# Antibody Fv mutations against a Daphnia Swi5-dependent recombination DNA repair protein 1 homolog

Target, Swi5-dependent recombination DNA repair protein 1 homolog from Daphnia: MENSMEQIIKRIKEKEEILRKLKMVKLHRAKHNTTELENLIKEWLGVCQQTLQDLEQKLKDQSSDSADIGIPKILEHLNIEPELVGYSIEDEMFTN

Starting Fv, numbered sequentially along each chain: VH: EVQLVESGGGLVQPGGSLRLSCAASGFTLSDYDMHWVRQAPGKGLEWVASIDTDDGDTYYADSVKGRFTISADTSKNTAYLQMNSLRAEDTAVYYCARDLRSPHPLLRGRFDYWGQGTLVTVSS VL: DIQMTQSPSSLSASVGDRVTITCRASQSVTNLIAWYQQKPGKAPKLLIYSTDILYSGVPSRFSGSRSGTDFTLTISSLQPEDFATYYCQQADTYTGTWTFGQGTKVEIK

Predicted complex (target, then binder):
């Protein structure tokens, strides 16, 4: 049985794919209500960021050594590009 | 027109209890999450409690956890805040607020409509 | 435990001025930041959510932006009706904690 971390990671990857699909739809609908589409993409970006923060905190709550847990390691494990979720490795924070 | 009307505030001694009501009109309460936010005299805003009206999940600020209970009665289109073991630091105007409608629960906490508030004074 | 620190605590400006209010997070936060306006004796009103999305019916002179942990509310041309106190807000949905900044009072000369 996979641990709860693997189940949460699977859900994060599903949300990332939804975000990528929404960005593709934005390209195809540029001639229509682009402000509403941009706002929707921004809101779902916020969902991805909040999910990553929730996962980081849950892993820290389950671990006796939280120093090895961080968003960069979660993104590396998931093979998710930091820029897709608005995270700066250099700045060690969300920037979008 | 969307309206929220709070009632039930007043003067109470420390250790006492009050029940606040938030009567909603112009929308169906069960379609929105509901919140209580308070403001002590001359101070800023402080979130107090929230209820997800779809699944009944509740959330509380640490300062009120265990003493306050948020609930909703969808048949009366009314949210409630039961306040027990009141302290002087609970003195504030209490606002109820509606969440901005969103397809995802993580987008909670954007309060688009507010009531006018009800004053709770906790004093010896 | 995330704290939001607003600056300045108060300011005075003339009609037509560009006004900037900053809210700094104590650590990295998501883009789930909102701004509210509160006039004396009234309930707050939502202006902006998700950092830079303008709430329906809010005048376009209001805008939001971000640089790192600094979030900014800008009023491009201050109007007499903009005299109010402004609050930023962030959410931490893991703990269920929603934190407001301490407020910025805008006075019109």
């Amino acid at each position: 049985m996979e641990n709860s971390m693997e189940q949460i990671i699977k859900r994060i990857k599903e949300k990332e794919e939804i975000l990528r699909k929404l960005k593709m739809v934005k390209l195809h609908r540029a001639k229509h209500n682009t402000t509403e589409l941009e706002n929707l993409i921004k809101e779902w970006l916020g969902v991805c960021q909040q999910t990553l923060q929730d996962l980081e905190q849950k892993l820290k709550d389950q671990s006796s050594d939280s120093a090895d847990i961080g968003i960069p390691k979660i993104l590396e494990h998931l093979n998710i590009e930091p820029e897709l979720v608005g995270y700066s490795i250099e700045d060690e924070m969300f920037t979008n | 027109e969307v309206q929220l009307v709070e009632s039930g505030g007043g003067l109470v001694q420390p250790g006492g209890s009050l029940r606040l009501s938030c009567a909603a009109s112009g929308f169906t309460l069960s379609d929105y999450d509901m919140h209580w936010v308070r403001q002590a005299p001359g101070k800023g805003l402080e979130w107090v409690a929230s209820i997800d009206t779809d699944d009944g999940d509740t959330y509380y600020a640490d300062s009120v956890k265990g003493r306050f209970t948020i609930s909703a009665d969808t048949s009366k289109n009314t949210a409630y805040l039961q306040m027990n073991s009141l302290r002087a630091e609970d003195t504030a105007v209490y606002y109820c607020a509606r969440d901005l409608r969103s397809p995802h629960p993580l987008l909670r906490g954007r309060f688009d409509y507010w009531g006018q508030g009800t004053l709770v004074t906790v004093s010896s | 435990d995330i704290q939001m620190t607003q600056s300045p605590s108060s300011l005075s400006a003339s009609v037509g001025d560009r006004v900037t209010i900053t809210c700094r997070a104590s650590q990295s936060v998501t883009n789930l930041i909102a701004w509210y306006q509160q006039k004396p004796g009234k309930a707050p009103k939502l202006l902006i959510y998700s950092t830079d999305i303008l709430y329906s019916g809010v005048p376009s002179r209001f805008s939001g932006s971000r640089s790192g942990t600094d979030f900014t509310l800008t009023i491009s041309s201050l109007q007499p009706e903009d005299f109010a106190t402004y609050y930023c807000q962030q959410a931490d949905t893991y703990t269920g904690t929603w934190t407001f900044g301490q407020g910025t009072k805008v006075e019109i000369k």

All structures and binding effects described here were computed, and only experiments could confirm them.

## The light-chain loops and CDR-H3

The first candidate carried VL Ser28→Trp/Tyr94→Trp. In CDR-L1, Ser28 had touched target Met93 and hydrogen-bonded to the Phe94 backbone. In CDR-L3, Tyr94 had lain along target Asp54, Gln57, Lys58 and Asp61, hydrogen-bonding to both aspartates. The candidate came out behind in the prediction, with no reliable binding geometry. Both positions lost a hydroxyl and gained bulk, and either could have been responsible.

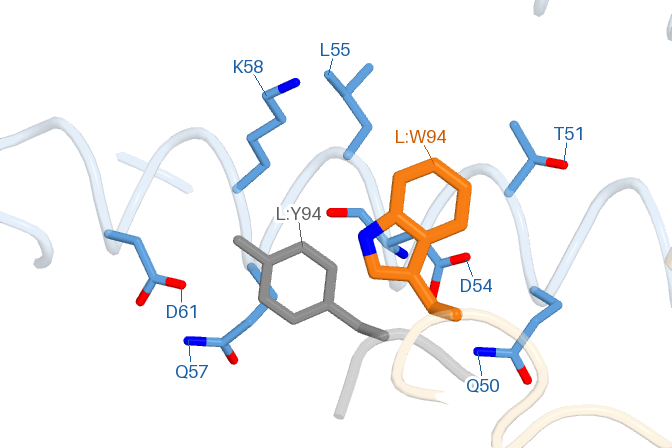
VL Tyr94→Trp overlaid on the parent pose, with the old side chain gray, the new one orange and target residues, including Asp54, Gln57, Lys58 and Asp61, blue. Each close-up shows one of several predicted models, with close polar atoms joined by dashes; some don't hold up in repeat predictions, and the text doesn't count them.

VH His104→Ile/VL Asn31→Trp followed. His104, in CDR-H3, had only grazed target Trp44 and Val47, whereas Asn31 had rested against target Lys42 and formed hydrogen bonds with its backbone and with Gln49. The pair was predicted to impair binding. No dependable pose emerged, perhaps because an indole could not reproduce the small amide's fit against the helix.

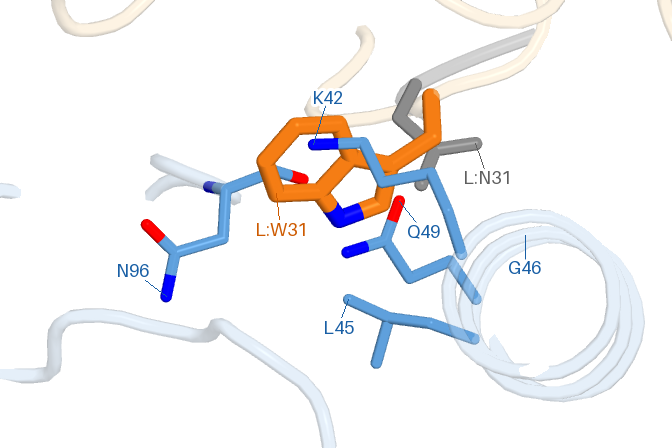
VL Asn31→Trp overlaid on the parent pose near target Lys42, Leu45 and Gln49.

In VL Val29→Phe/Thr30→Asn, the valine had made marginal contact with target Gln53 and Phe94, and the threonine had sat against Gln49, Gln50 and Gln53. This candidate came out far behind in the prediction and could not be placed with confidence. Phenylalanine may have distorted CDR-L1, or asparagine may have fitted poorly among the glutamines.

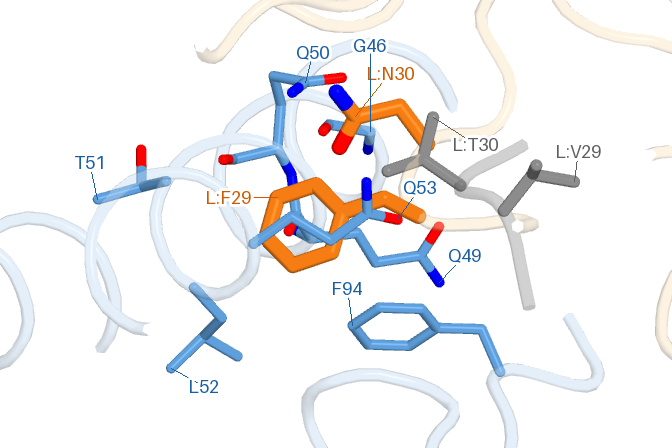
VL Val29→Phe/Thr30→Asn overlaid on the parent pose near target Gln49, Gln50, Gln53 and Phe94.

VL Asn31→Tyr/Leu32→Ala replaced the amide bonded to the target Lys42 backbone and the leucine covering target Gly46. Binding was predicted to be severely impaired, and the pose was uncertain. Glycine leaves a hollow on a helix surface, which alanine was probably too short to fill, while tyrosine could not supply the amide's hydrogen bonding.

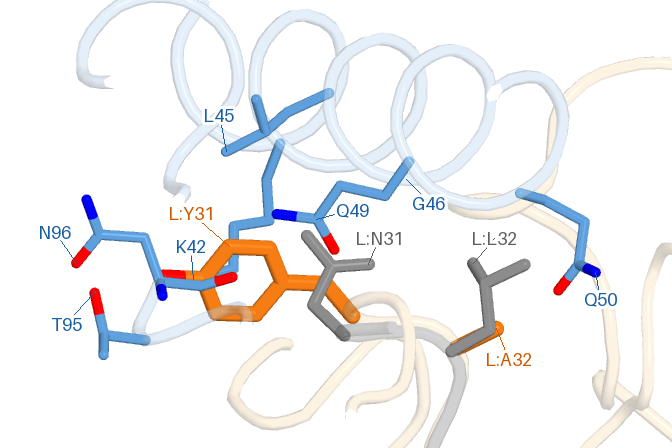
VL Asn31→Tyr/Leu32→Ala overlaid on the parent pose near target Lys42, Gly46 and Gln49.

The next candidate, VH Leu107→Gly/VL Leu32→Tyr, changed the leucines that had contacted target Glu43 and Val47 (from VH) and Gly46 (from VL). It fell behind in the prediction, without a trustworthy pose. Glycine removed a nonpolar side chain, and a rigid ring may have suited the Gly46 hollow poorly.

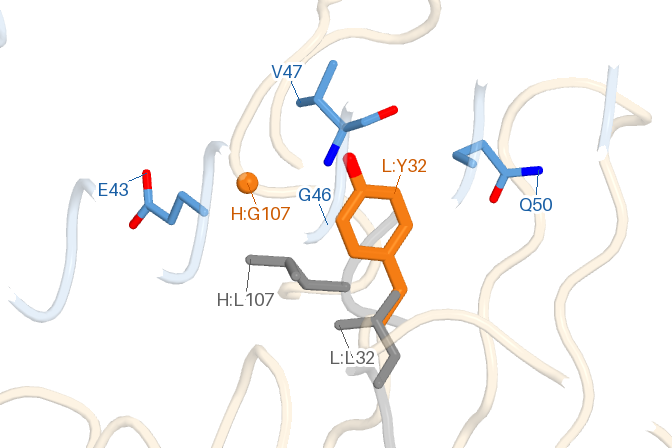
VH Leu107→Gly/VL Leu32→Tyr near target Glu43, Gly46, Val47 and Gln50.

## CDR-L2 and the surface around target Lys42

VL Asp52→Lys/Asp92→Glu altered two acidic residues. Asp52 had formed a salt bridge with target Lys42, while Asp92 had sat near the like-charged target Asp54. The mutations were predicted to impair binding greatly and left the placement unresolved. The likely explanation was that lysine turned an attraction into a repulsion, while glutamate retained the unfavorable charge.

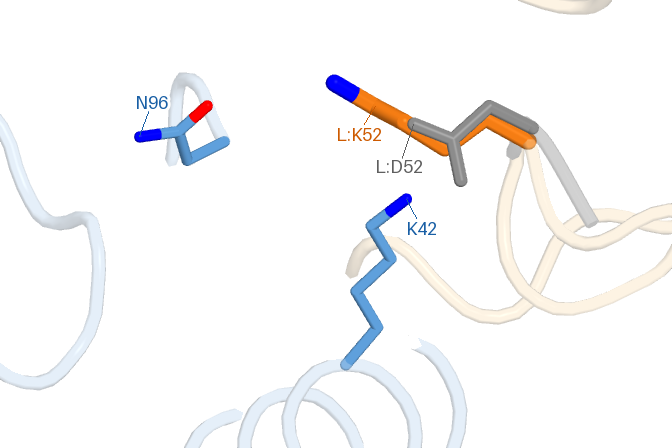
VL Asp52→Lys near target Lys42 and Asn96.

VL Asn31→Tyr/Thr51→Asp again replaced the asparagine bonded to target Lys42 and Gln49, this time with a threonine that had brushed Lys42. The prediction put it far behind the parent sequence, with no settled pose. Any attraction between the added acid and Lys42 appeared insufficient, and the recurring tyrosine was a plausible cause.

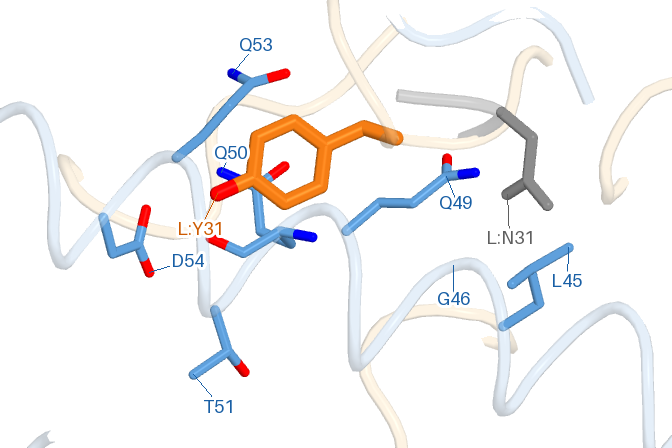
VL Asn31→Tyr overlaid on the parent pose near target Leu45, Gly46 and Gln49.

VH His104→Phe/VL Ile53→His changed the histidine at the fringe of target Trp44 and Val47 and the isoleucine nestled against target Asn39, Lys42 and Glu43. A large impairment of binding was predicted, and the pose was unreliable. Isoleucine may have matched the aliphatic stems of those residues better than a polar ring, although the VH mutation could also have contributed.

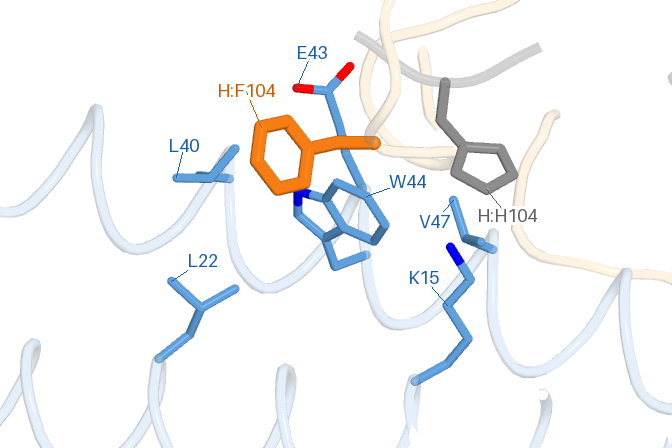
VH His104→Phe overlaid on the parent pose near target Leu40, Glu43, Trp44 and Val47.

## The helix face around target Gly46 and Val47

VH Leu107→Met/VL Leu32→Met exchanged the leucine on target Glu43 and Val47 and the one over Gly46. The candidate came out ahead in the prediction and became the parent sequence. VH Met107 kept the leucine's contacts, and VL Met32 extended from Gly46 to Val47 and Gln50. Flexible, unbranched side chains probably followed this surface more closely. That came despite VH Leu106 losing contact with target Gln50 and Thr51, and VL Thr93 losing its hydrogen bond to Gln50.

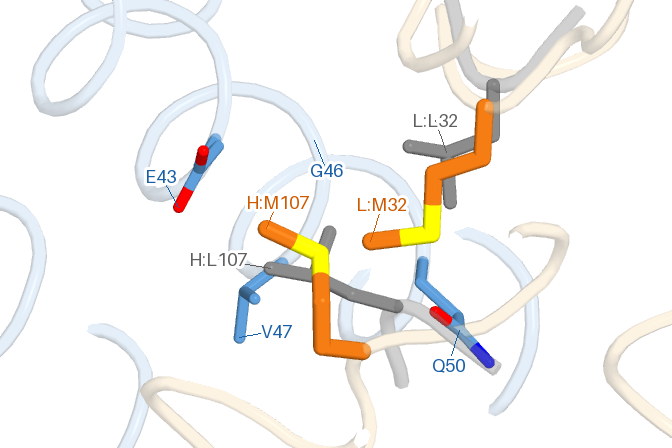
VH Leu107→Met/VL Leu32→Met near target Glu43, Gly46, Val47 and Gln50.

In VH Leu106→Asn/VL Tyr49→Asn, the leucine had rested on target Val47 and the framework tyrosine had skimmed Glu43. These mutations were predicted to impair binding. Both asparagines made only glancing contact, and VL Met32 no longer reached Val47, suggesting that reduced nonpolar cover of the valine was the cost.

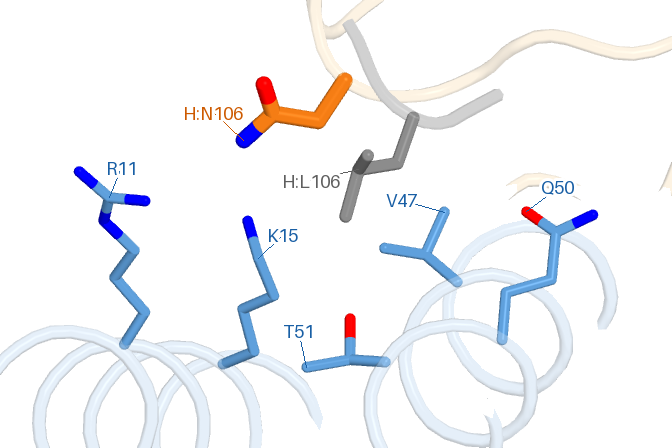
VH Leu106→Asn near target Val47, Gln50 and Thr51.

VL Thr30→Ile/Met32→Ala replaced the threonine beside target Gln49 and Gln50 and the methionine spanning Gly46, Val47 and Gln50. It came out far behind in the prediction, with an indeterminate pose. Alanine presumably uncovered the hollow again, and isoleucine brought nonpolar bulk to a polar site.

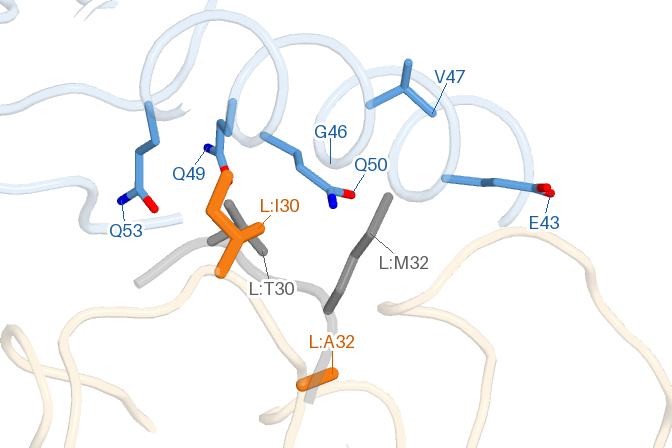
VL Thr30→Ile/Met32→Ala near target Gly46, Val47, Gln49 and Gln50.

VH Pro103→Trp/VL Thr30→Ser paired that same threonine, against target Gln49 and Gln50, with a proline that had scarcely reached Glu43. This combination was predicted to improve binding and was carried forward. VH Trp103 lay against target Leu40, Glu43 and Trp44 and hydrogen-bonded to Glu43. VL Ser30 kept the threonine's contacts and added hydrogen bonds to Gln50 and, through its backbone, Gln53. Either gain could explain the result. Elsewhere, VL Thr93 regained its bond to target Gln50, VH Leu106 traded Val47 for Thr51, and VH His104 lost Trp44.

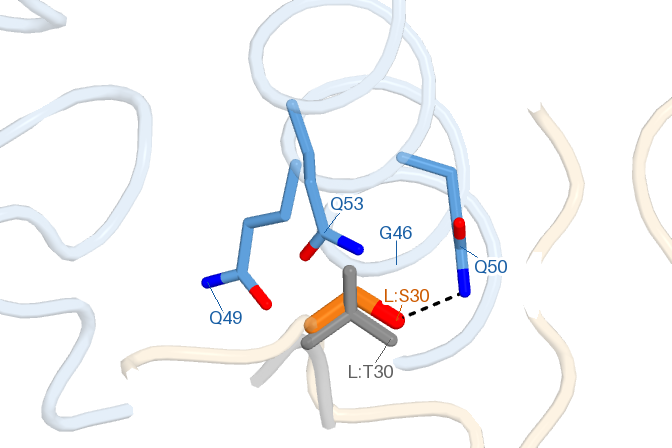
VL Thr30→Ser near target Gly46, Gln49, Gln50 and Gln53.

## CDR-H3 and the adjoining light-chain surface

VH Leu106→Phe/VL Ile53→Phe put rings in place of the leucine on target Thr51 and the isoleucine against Asn39, Lys42 and Glu43. The candidate finished far behind in the prediction and lacked a credible pose. One or both sites may have had too little room for an aromatic group.

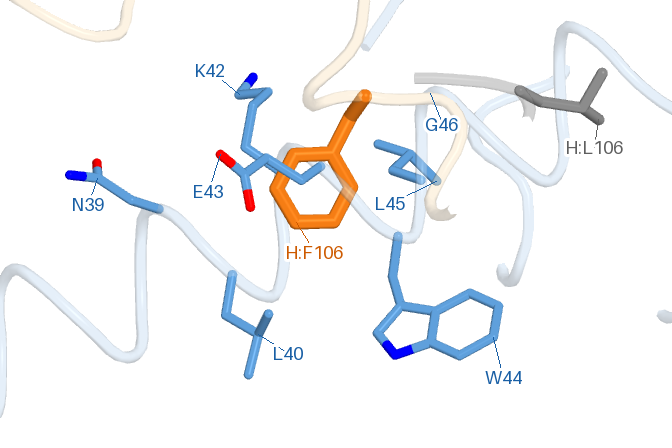
VH Leu106→Phe overlaid on the parent pose, with target residues Asn39 to Gly46 drawn.

VL Ser30→Asn/Asn31→Gln changed the serine hydrogen-bonded to target Gln50 and Gln53 and the asparagine bonded to Lys42 and Gln49. The pair was predicted to impair binding sharply, and no firm pose was found. Both replacements were polar but longer, suggesting that these hydrogen bonds depended on precise reach.

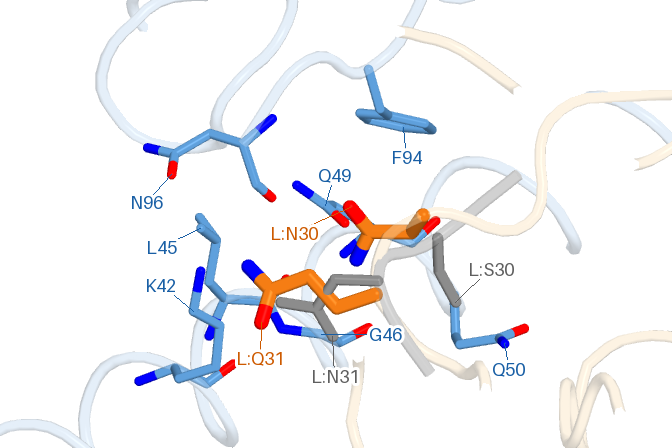
VL Ser30→Asn/Asn31→Gln overlaid on the parent pose near target Lys42, Gln49 and Gln50.

VH Met107→Val/VL Met32→Glu removed the methionines that together covered target Glu43, Gly46, Val47 and Gln50. The prediction placed this candidate far behind, with its position on the target in doubt. Valine was probably too short, and glutamate would have buried a charge on a largely nonpolar patch.

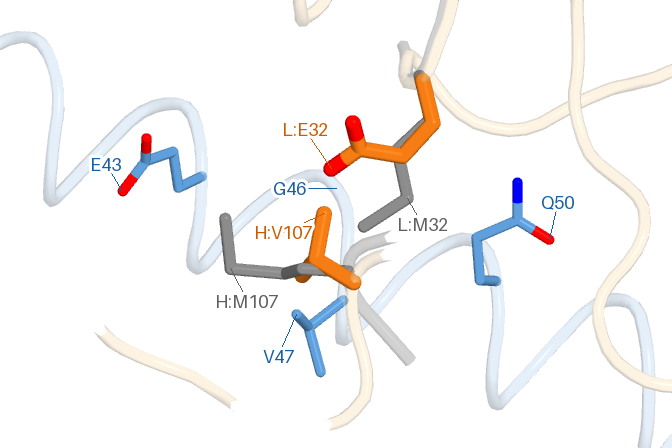
VH Met107→Val/VL Met32→Glu near target Glu43, Gly46, Val47 and Gln50.

VH Ser102→Gly/VL Trp98→Ile altered residues in CDR-H3 and CDR-L3 that had no persistent contact with the target. The candidate came out ahead in the prediction and was retained. Neither new residue engaged the target, but VH Trp103 gained contact with target Val47, while VL Tyr94 lost its backbone hydrogen bond to Asp54. The contacts did not clearly explain the gain, which may have reflected a shift in loop conformation.

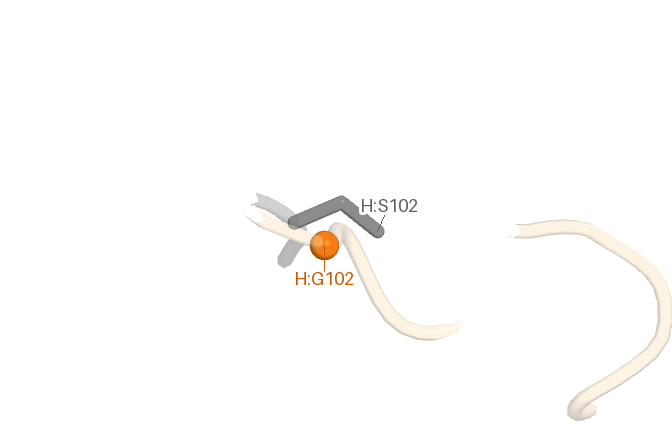
VH Ser102→Gly, with no target residue close enough to be drawn.

## What the target wants from a binder

The best design combined VH Ser102→Gly/Pro103→Trp/Leu107→Met with VL Thr30→Ser/Leu32→Met/Trp98→Ile. It came out far ahead of the starting Fv in the prediction, with a confidently modelled interface.

Final Fv: VH: EVQLVESGGGLVQPGGSLRLSCAASGFTLSDYDMHWVRQAPGKGLEWVASIDTDDGDTYYADSVKGRFTISADTSKNTAYLQMNSLRAEDTAVYYCARDLRGWHPLMRGRFDYWGQGTLVTVSS VL: DIQMTQSPSSLSASVGDRVTITCRASQSVSNMIAWYQQKPGKAPKLLIYSTDILYSGVPSRFSGSRSGTDFTLTISSLQPEDFATYYCQQADTYTGTITFGQGTKVEIK

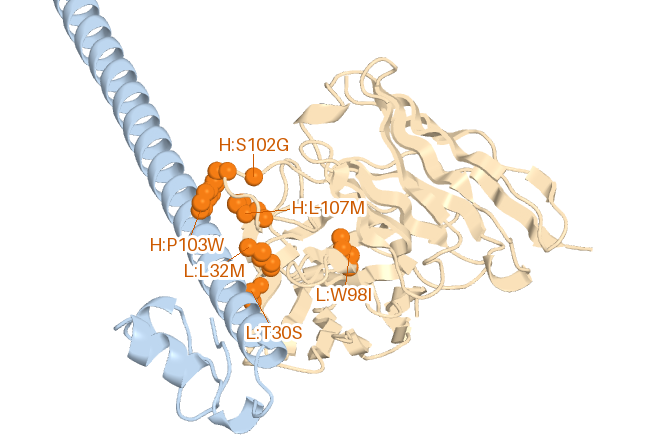
The whole final complex, with the target pale blue, the binder pale orange and side chains that differ from the start as orange spheres.

Because mutations were tested in pairs, preferences at single positions remain inferences. The predictions favored flexible, nonpolar cover of the target helix from Glu43 to Gln50, supplied by methionines at VH 107 and VL 32. Beside them, they favored a large aromatic hydrogen-bond donor at VH 103, against target Glu43, Trp44 and Val47, and aliphatic residues at VH 106 and VL 53.

Along the polar flank, the predictions favored short hydrogen-bonding side chains, serine at VL 30 and asparagine at VL 31, with an acid at VL 52 facing target Lys42. VL Thr93 and Tyr94 held the helix from target Gln50 to Asp61, and VL Ser28, Arg66 and Thr69 held the target's terminal loop from Met93 to Asn96.

The predictions argued against larger residues at VL 30 and 31, rings at VL 53, and a positive charge facing target Lys42. They also disfavored shortening VH 107 or placing a small, aromatic or charged side chain at VL 32, over target Gly46.